A nanobody against a bacterial PIN family toxin

A phenylalanine on one of the target's helices meets two loops of the starting nanobody, with a glutamate and a loop arginine elsewhere in the same site. The target is a putative PIN family toxin from a bacterial toxin-antitoxin system.

Target sequence: MKIVLDSNIIIAAFSTRGMCSAVFELSVEKYEVLISTQILGEVTKNLEKKFKMPDRNIRQIVDYLKEFCILSEYTRIPESVSRDKDDDGIISLAYHNAAKFIVTGDKDLLMIKKYKAVQIVTPREFWETAKKDKSL

Starting nanobody: EVQLVESGGGLVQAGGSLRLSCAASGFTVFLNDMTWYRQAPGKEREWVAAIRFLSDPQYADSVKGRFTISRDNSKNTVYLQMNSLKPEDTAVYYCNVDKVGPDGSTVDYWGQGTQVTVSS

Co-folded model of the target and the binder:
């Protein structure tokens, strides 16, 4: 099963311990986590600027993401479904690559709930769904 | 489910070397603080070395310069390279992780241990 973790979920997974780190660990263990160059760029920028993380540590995180996630390309969807153009990029990544879930805390994305077969869920909703998954 | 499995223990002469492995499942060693402890018969469990998320490794004074902790993310495994072994290093060596769950609560997980015996 393919999933997309929003940039902020990935940033939280590497900056704090809790729900987002648990979701990230479960996701790389059980599923195919899709990333884009846009997601990598947002993660790198925020860890550097907002969290003041040393370059060496950011490189370790980026290397880990490249090894355990799937760097994927996409074509932008024709619809504008969110007020934020960057949110349309995340939906486009998920749809183009046939991902089942987008995991996010972004209220604008969550208000959409679904784009075609792609479901948009919170980290907690995804965690509870994945813990019930017996496909392992 | 979180599991830790230690291996690589054995009998070795003083001055020799061993490499212990701690294979982890149910979590990623990259995101977590991983610790080696040891316990000799009749003694309390002793902290030996730790490898932490994005921080330099730390060592007990008694092993500093002789032991090296490391991590291999592709195998989800932590190692303890033990050089210049002494009879006082004889113990059962345990791997440990202190996991923070999605609700912020913590649970300690321990392996079953691996015996290291250093003869004179």
């Amino acid at each position: 099963m393919k999933i997309v973790l929003d940039s902020n979920i990935i940033i939280a997974a590497f900056s704090t311990r809790g729900m987002c780190s648990a979701v990230f660990e479960l996701s790389v263990e059980k599923y195919e986590v899709l990333i884009s160059t846009q997601i990598l760029g947002e993660v790198t920028k925020n860890l550097e600027k907002k969290f003041k993380m040393p370059d060496r540590n950011i490189r370790q995180i980026v290397d880990y993401l490249k090894e355990f996630c799937i760097l994927s390309e996409y074509t932008r969807i024709p619809e504008s479904v969110s007020r934020d153009k960057d949110d349309d990029g995340i939906i486009s990544l998920a749809y183009h690559n046939a991902a089942k879930f987008i995991v996010t805390g972004d209220k604008d994305l969550l208000m959409i709930k679904k784009y075609k077969a792609v479901q948009i869920v919170t980290p907690r909703e995804f965690w509870e769904t994945a813990k019930k998954d017996k496909s392992l | 489910e979180v599991q830790l499995v230690e291996s690589g223990g054995g009998l070795v002469q003083a001055g020799g070397s061993l490499r212990l492995s701690c294979a982890a499942s149910g979590f990623t060693v990259f995101l977590n603080d991983m610790t080696w402890y040891r316990q000799a018969p009749g003694k309390e469990r002793e902290w030996v070395a730790a490898i932490r998320f994005l921080s330099d490794p730390q060592y007990a004074d008694s092993v500093k310069g002789r032991f090296t902790i490391s991590r291999d993310n592709s195998k989800n495994t932590v190692y303890l390279q033990m050089n210049s072994l002494k009879p006082e290093d004889t113990a059962v060596y345990y791997c440990n992780v202190d996991k923070v769950g999605p609700d912020g609560s913590t649970v300690d997980y321990w392996g079953q241990g691996t015996q290291v015996t250093v003869s004179s």

Numbering runs sequentially along each chain, without an antibody scheme, and every change is in the binder. All structures and binding outcomes here come from computation, and none is measured.

The first variant combines D33P in CDR1 with V100P in CDR3. Binder Asp33 has no steady contact, while Val100 rests against target Arg17. With both prolines in place, the binder is predicted to bind worse, and the starting design remains the running best. Pro100 still meets Arg17, but binder Pro102 loses its backbone hydrogen bond with target Met19 and its contact with Ala22. Binder Asp56 also loses its salt bridge to target Arg56. A stiffer CDR3 may seat its tip less well.

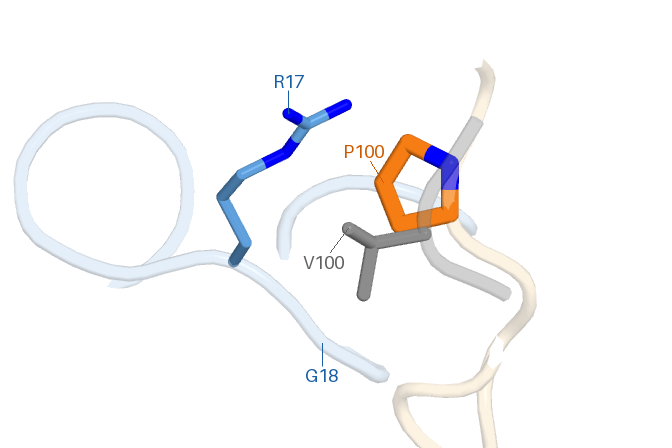
V100P beside target Arg17 and Gly18, with the old side chain gray, the new one orange and target residues blue. The close-ups each come from a single predicted structure, whose polar contacts are dashed; the text counts only contacts that most of the models share.

The next variant pairs D33P with T106S in CDR3, neither old residue having a steady contact. The modelled complex is tighter, and this becomes the running best. Pro33 lies against target Arg17, which gains a salt bridge and a backbone hydrogen bond with binder Asp98. Binder Phe53 also reaches target Ile61. Better engagement of the arginine probably helps, and since both variants contain D33P, suspicion for the earlier loss falls on V100P.

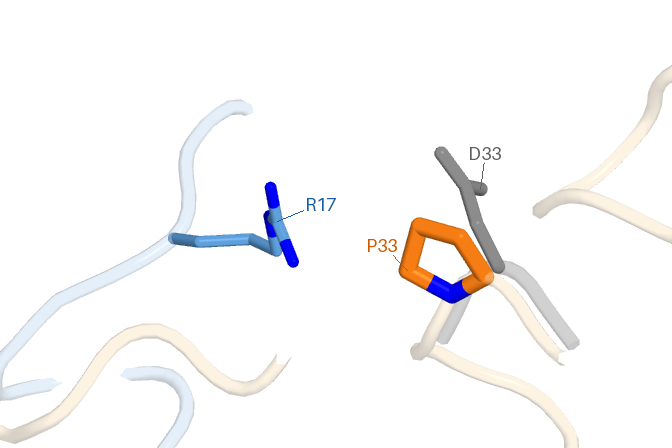
D33P with target Arg17.

L31M, L54G and G101L follow, one in each CDR. Binder Leu31 touches target Phe14 and Glu25, Leu54 lies across target Met53, Asn57, Gln60 and Ile61, and Gly101 grazes target Gly18. Predicted affinity rises, and all three are carried forward. Met31 adds target Phe24, perhaps because its flexible chain fits further in. Gly54 gives up most of the leucine's contact, and Leu101 adds little. Binder Pro33 leaves Arg17, while Thr28 and Lys99 each lose a polar link to Glu25, so the contacts explain the gain poorly.

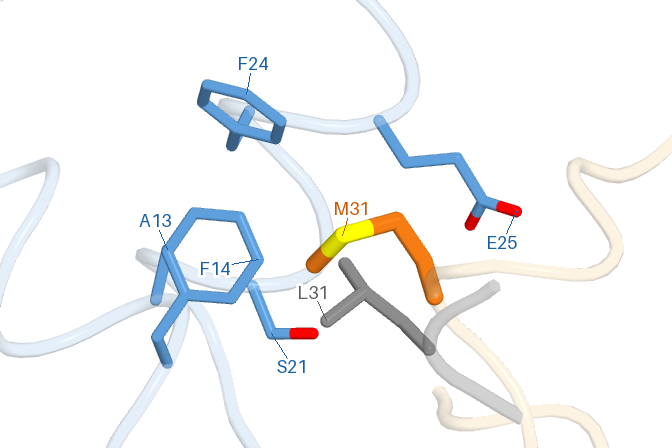
L31M among target Ala13, Phe14, Ser21, Phe24 and Glu25.

The binder is next altered by F30I, M31Y and K99R. Its Phe30 nestles among target Phe14, Gln60, Ile61 and Tyr64, Met31 meets Phe14, Phe24 and Glu25, and Lys99 only brushes Glu25. Its predicted grip is greatly loosened, and the variant is dropped. The model cannot place it with confidence, so the new contacts are unknown. Reshaping two neighbouring hydrophobic side chains at once may spoil the fit around Phe14.

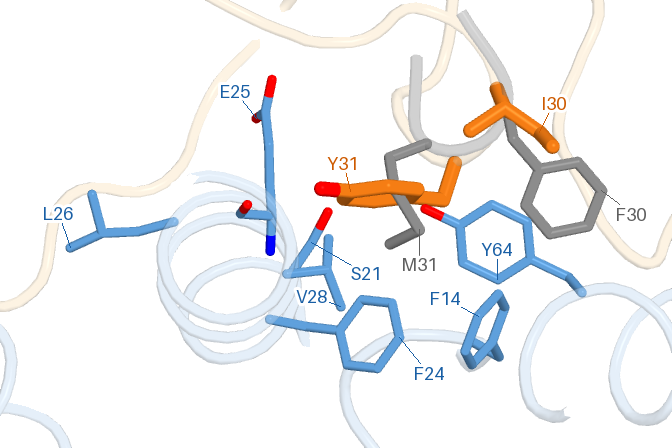
M31Y and F30I near target Phe14, Phe24, Glu25 and Tyr64.

F53V and V100G shrink two side chains: binder Phe53, against target Phe14 and Ile61, and Val100, against target Arg17. Their joint effect is to boost predicted binding, giving a new running best. Val53 keeps both partners, while Gly100 only skims Arg17. Binder Ser106 now meets that arginine, and Met31 reaches target Ala13. Less bulk may let the loops settle closer, though neither change is isolated.

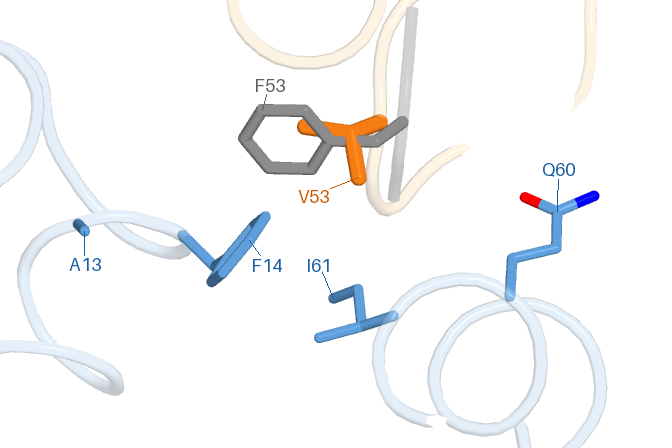
F53V with target Ala13, Phe14, Gln60 and Ile61.

Next come V53L and S106D. Binder Val53 contacts target Phe14 and Ile61, and Ser106 hydrogen-bonds to target Arg17. With these in place, the binder is expected to bind worse, and neither is kept. Leu53 has the same partners, Asp106 forms a salt bridge with Arg17, and binder Asn32 gains a hydrogen bond to it. The contacts do not account for the loss, although an arginine already paired with binder Asp98 may have little use for another acid.

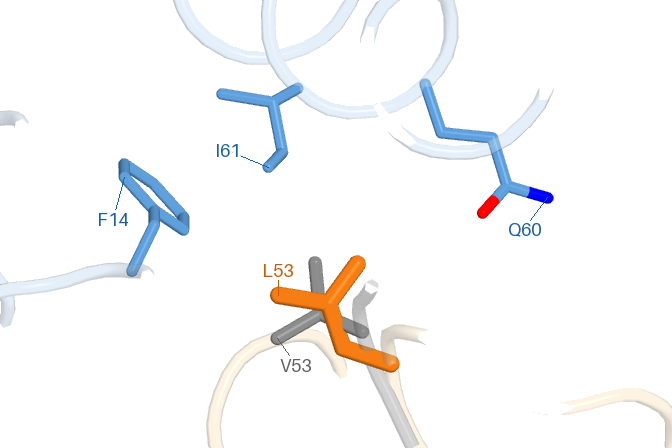
V53L with target Phe14, Gln60 and Ile61.

F30I returns with S105N and S106A. Binder Phe30 spans target Phe14, Gln60, Ile61 and Tyr64, while Ser105 brushes Arg17 and Ser106 hydrogen-bonds to it. The computed complex is weaker, so the running best stands. Ile30 retains only Phe14 and Tyr64, Asn105 stays peripheral, and Ala106 touches Arg17 without a hydroxyl to bond with it. Both the reduced hydrophobic cover and the missing bond could contribute.

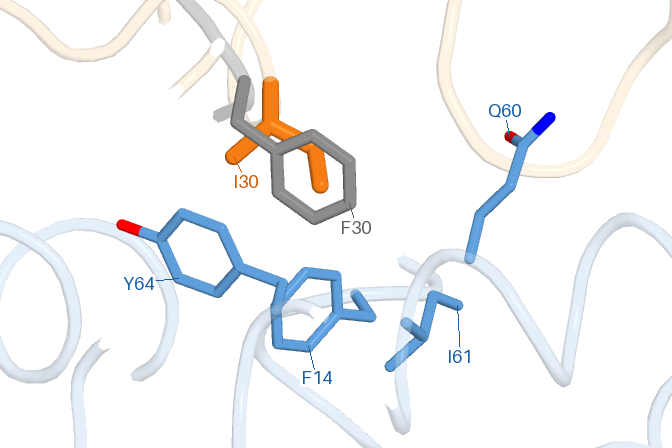
F30I with target Phe14, Gln60, Ile61 and Tyr64.

F27L and N32E both lie in CDR1, where Phe27 grazes target Glu25 and Asn32 hydrogen-bonds to it. Predicted affinity falls, and the pair is set aside. Leu27 remains marginal, but Glu32 puts a negative charge beside Glu25, and binder Arg52 comes close to target Arg17. These repulsions plausibly outweigh a restored salt bridge from binder Lys99 to Glu25.

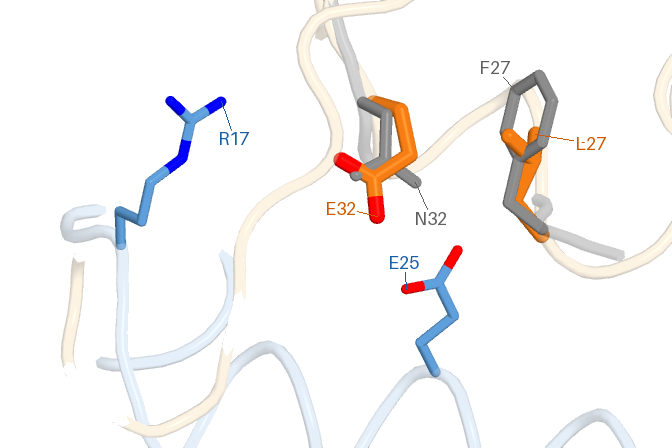
N32E and F27L with target Arg17 and Glu25.

Another variant joins F30P to V53L. Binder Phe30 and Val53 both touch target Phe14 and Ile61, and Phe30 also reaches Gln60 and Tyr64. The modelled grip loosens, leaving the running best unchanged. Pro30 holds only Tyr64, and Leu53 spreads over all the ring's former partners. Binder Thr28 leaves target Glu25 for Glu29 and Tyr64. CDR1 appears to shift, and covering the patch from CDR2 does not seem to compensate.

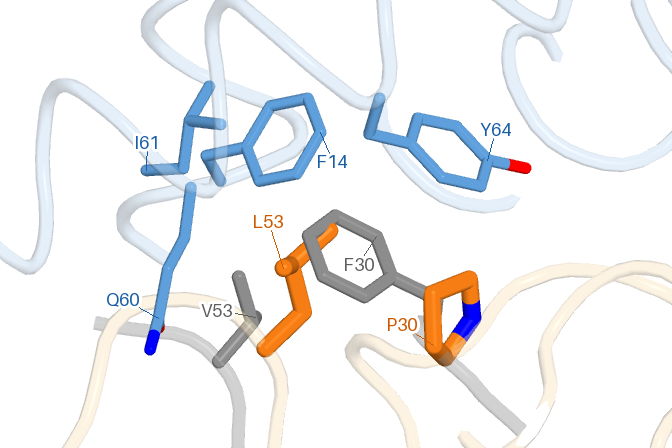
V53L and F30P with target Phe14, Gln60, Ile61 and Tyr64.

F27V and G54Y replace binder Phe27, at the fringe of target Glu25, and Gly54, whose backbone hydrogen-bonds to target Asn57. Together they reduce predicted binding and are not retained. Val27 stays at the fringe. Tyr54 gives up Asn57, bonds to the backbone of target Ala13 and leans on Phe14 and Ser15. Binder Val53 loses Phe14, and Ser106 loses its close fit against Arg17. The large ring may displace existing contacts as it makes its own.

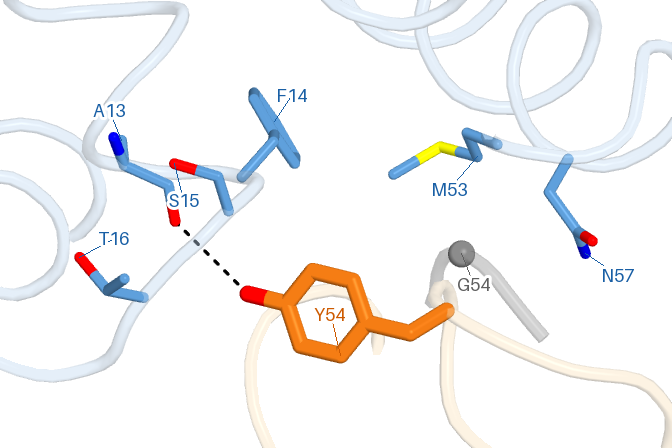
G54Y with target Ala13, Phe14, Ser15 and Asn57.

G54L, D98H and S106D are tried together. Binder Gly54 bonds to target Asn57, Asp98 holds target Arg17 by a salt bridge and a backbone hydrogen bond, and Ser106 also bonds to Arg17. This binder is predicted to bind far worse and is discarded. Leu54 keeps the backbone bond, but His98 hardly reaches the arginine. Binder Val53 loses target Phe14, and Pro102 loses its bond with target Met19. Asp106 makes its own salt bridge to Arg17, which suggests that where the acid sits matters.

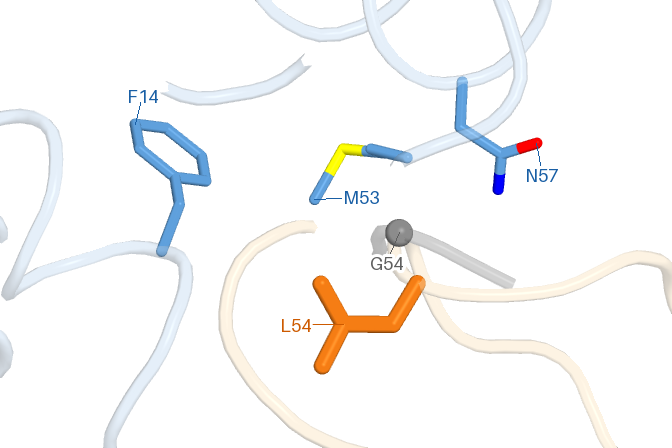
G54L with target Phe14, Met53 and Asn57.

F30P is now paired with S105G. Binder Phe30 covers the target patch of Phe14, Gln60, Ile61 and Tyr64, while Ser105 makes glancing contact with Arg17. The predicted complex is much weaker, and the running best stays. Pro30 again keeps only Tyr64, and Gly105 remains marginal. Binder Thr28 and Ser106 fit less closely against Glu25 and Arg17, respectively. Val53 adds only Gln60, so poorer cover than Leu53 provided may explain the larger drop.

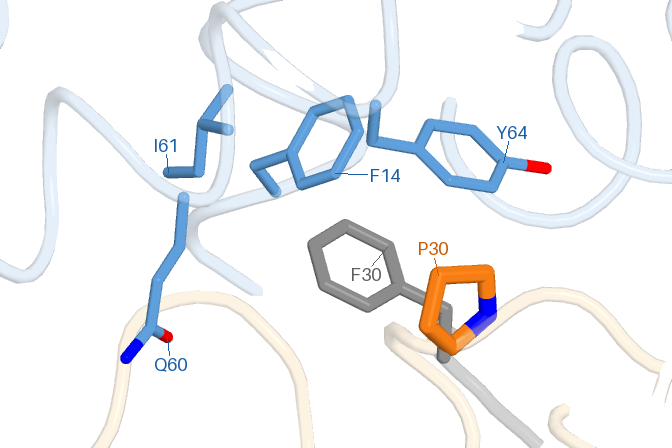
F30P with target Phe14, Gln60, Ile61 and Tyr64.

G100W, G104D and S105A alter three CDR3 residues that lightly touch target Arg17, with Gly104 also brushing Gly18. Computed affinity falls, and none is carried forward. Trp100 lies along target Arg17, Gly18 and Met19, while Asp104 and Ala105 have no steady contact. Binder Asp103 gains a salt bridge to target Arg124, but Pro102 loses its backbone bond with Met19 and Ser106 pulls back from Arg17. The added bulk may push the loop out of position.

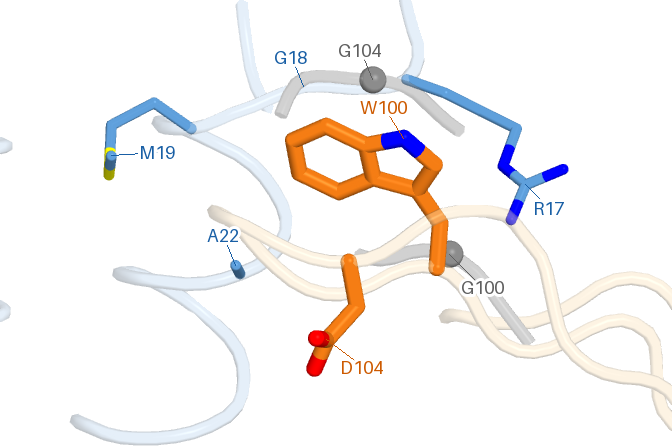
G100W and G104D with target Arg17, Gly18, Met19 and Ala22.

F27L, S55K and G100S change one residue per CDR. Binder Phe27, Ser55 and Gly100 merely graze target Glu25, Asn57 and Arg17, respectively. The expected grip is looser, so the running best holds. Leu27 and Lys55 remain peripheral, Ser100 hydrogen-bonds to Arg17, and binder Lys99 pairs with Glu25. Binder Arg52 again approaches Arg17, a possible cost, but the contacts give no clear explanation.

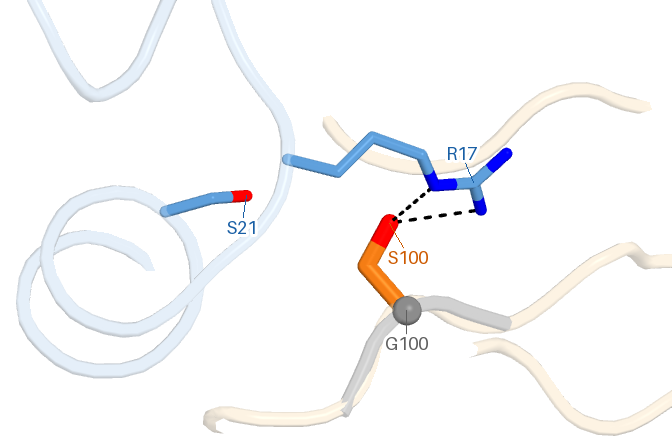
G100S with target Arg17 and Ser21.

T28N and N32K change two partners of target Glu25: binder Thr28 rests against it with a backbone hydrogen bond, and Asn32 also bonds to it. Their effect is to reduce predicted binding sharply, and they are dropped. Asn28 keeps its contacts and adds a bond to target Tyr64, while Lys32 forms a salt bridge with Glu25 and bonds to target Ser21. However, binder Asp98 loses its backbone bond to Arg17, and Ser106 sits less closely against it. The long, positive lysine may improve one contact while disturbing the arginine's network.

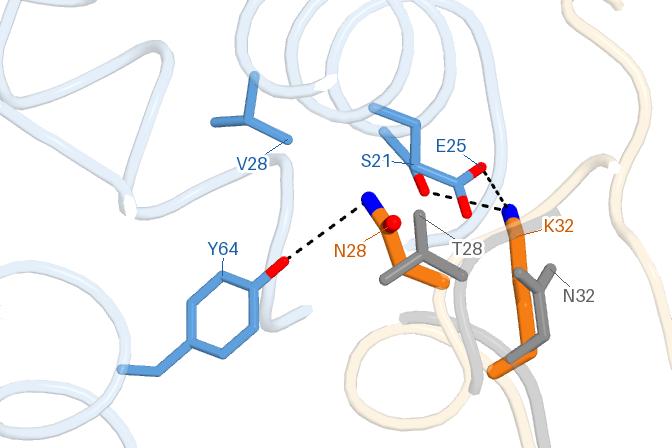
T28N and N32K with target Ser21, Glu25, Val28 and Tyr64.

The overall best carries L31M, D33P, F53V, L54G, V100G, G101L and T106S. It is predicted to bind far better than the start, with a confidently modelled interface.

Final nanobody: EVQLVESGGGLVQAGGSLRLSCAASGFTVFMNPMTWYRQAPGKEREWVAAIRVGSDPQYADSVKGRFTISRDNSKNTVYLQMNSLKPEDTAVYYCNVDKGLPDGSSVDYWGQGTQVTVSS

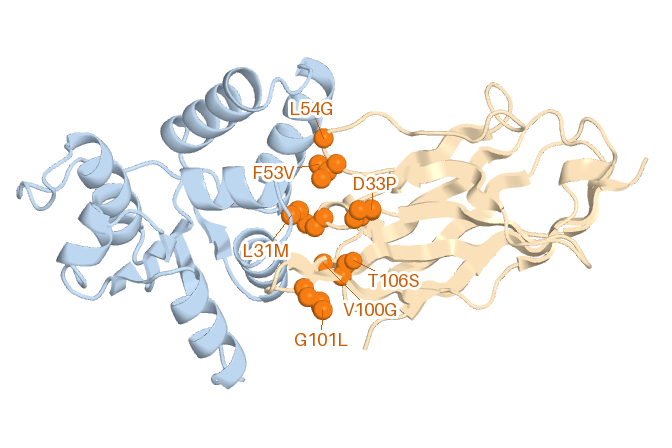
The whole final complex, with the target pale blue, the binder pale orange and side chains that differ from the start as orange spheres.

The predictions favor hydrophobic cover around target Phe14: an aromatic ring at binder position 30 reaching Gln60, Ile61 and Tyr64, a flexible methionine at 31 and a compact valine at 53. Target Glu25 is best served by the backbone of binder Thr28 and a neutral hydrogen-bonding side chain at 32. Target Arg17 suits an acid at binder 98 and a small hydroxyl at 106. At the edges, the favored design keeps binder Pro102 against target Met19, Ala22 and Trp127, binder Asp56 paired with target Arg56, and framework Asn73 against target Tyr64 and Phe68.

Because the changes come in groups, preferences at single positions remain inferences. The predictions lean toward glycine at binder 54 and 100, and away from isoleucine or proline at 30, either charge at 32 and an acid at 106. They also argue against adding salt bridges or large rings at the expense of the existing bonds to target Arg17 and Met19.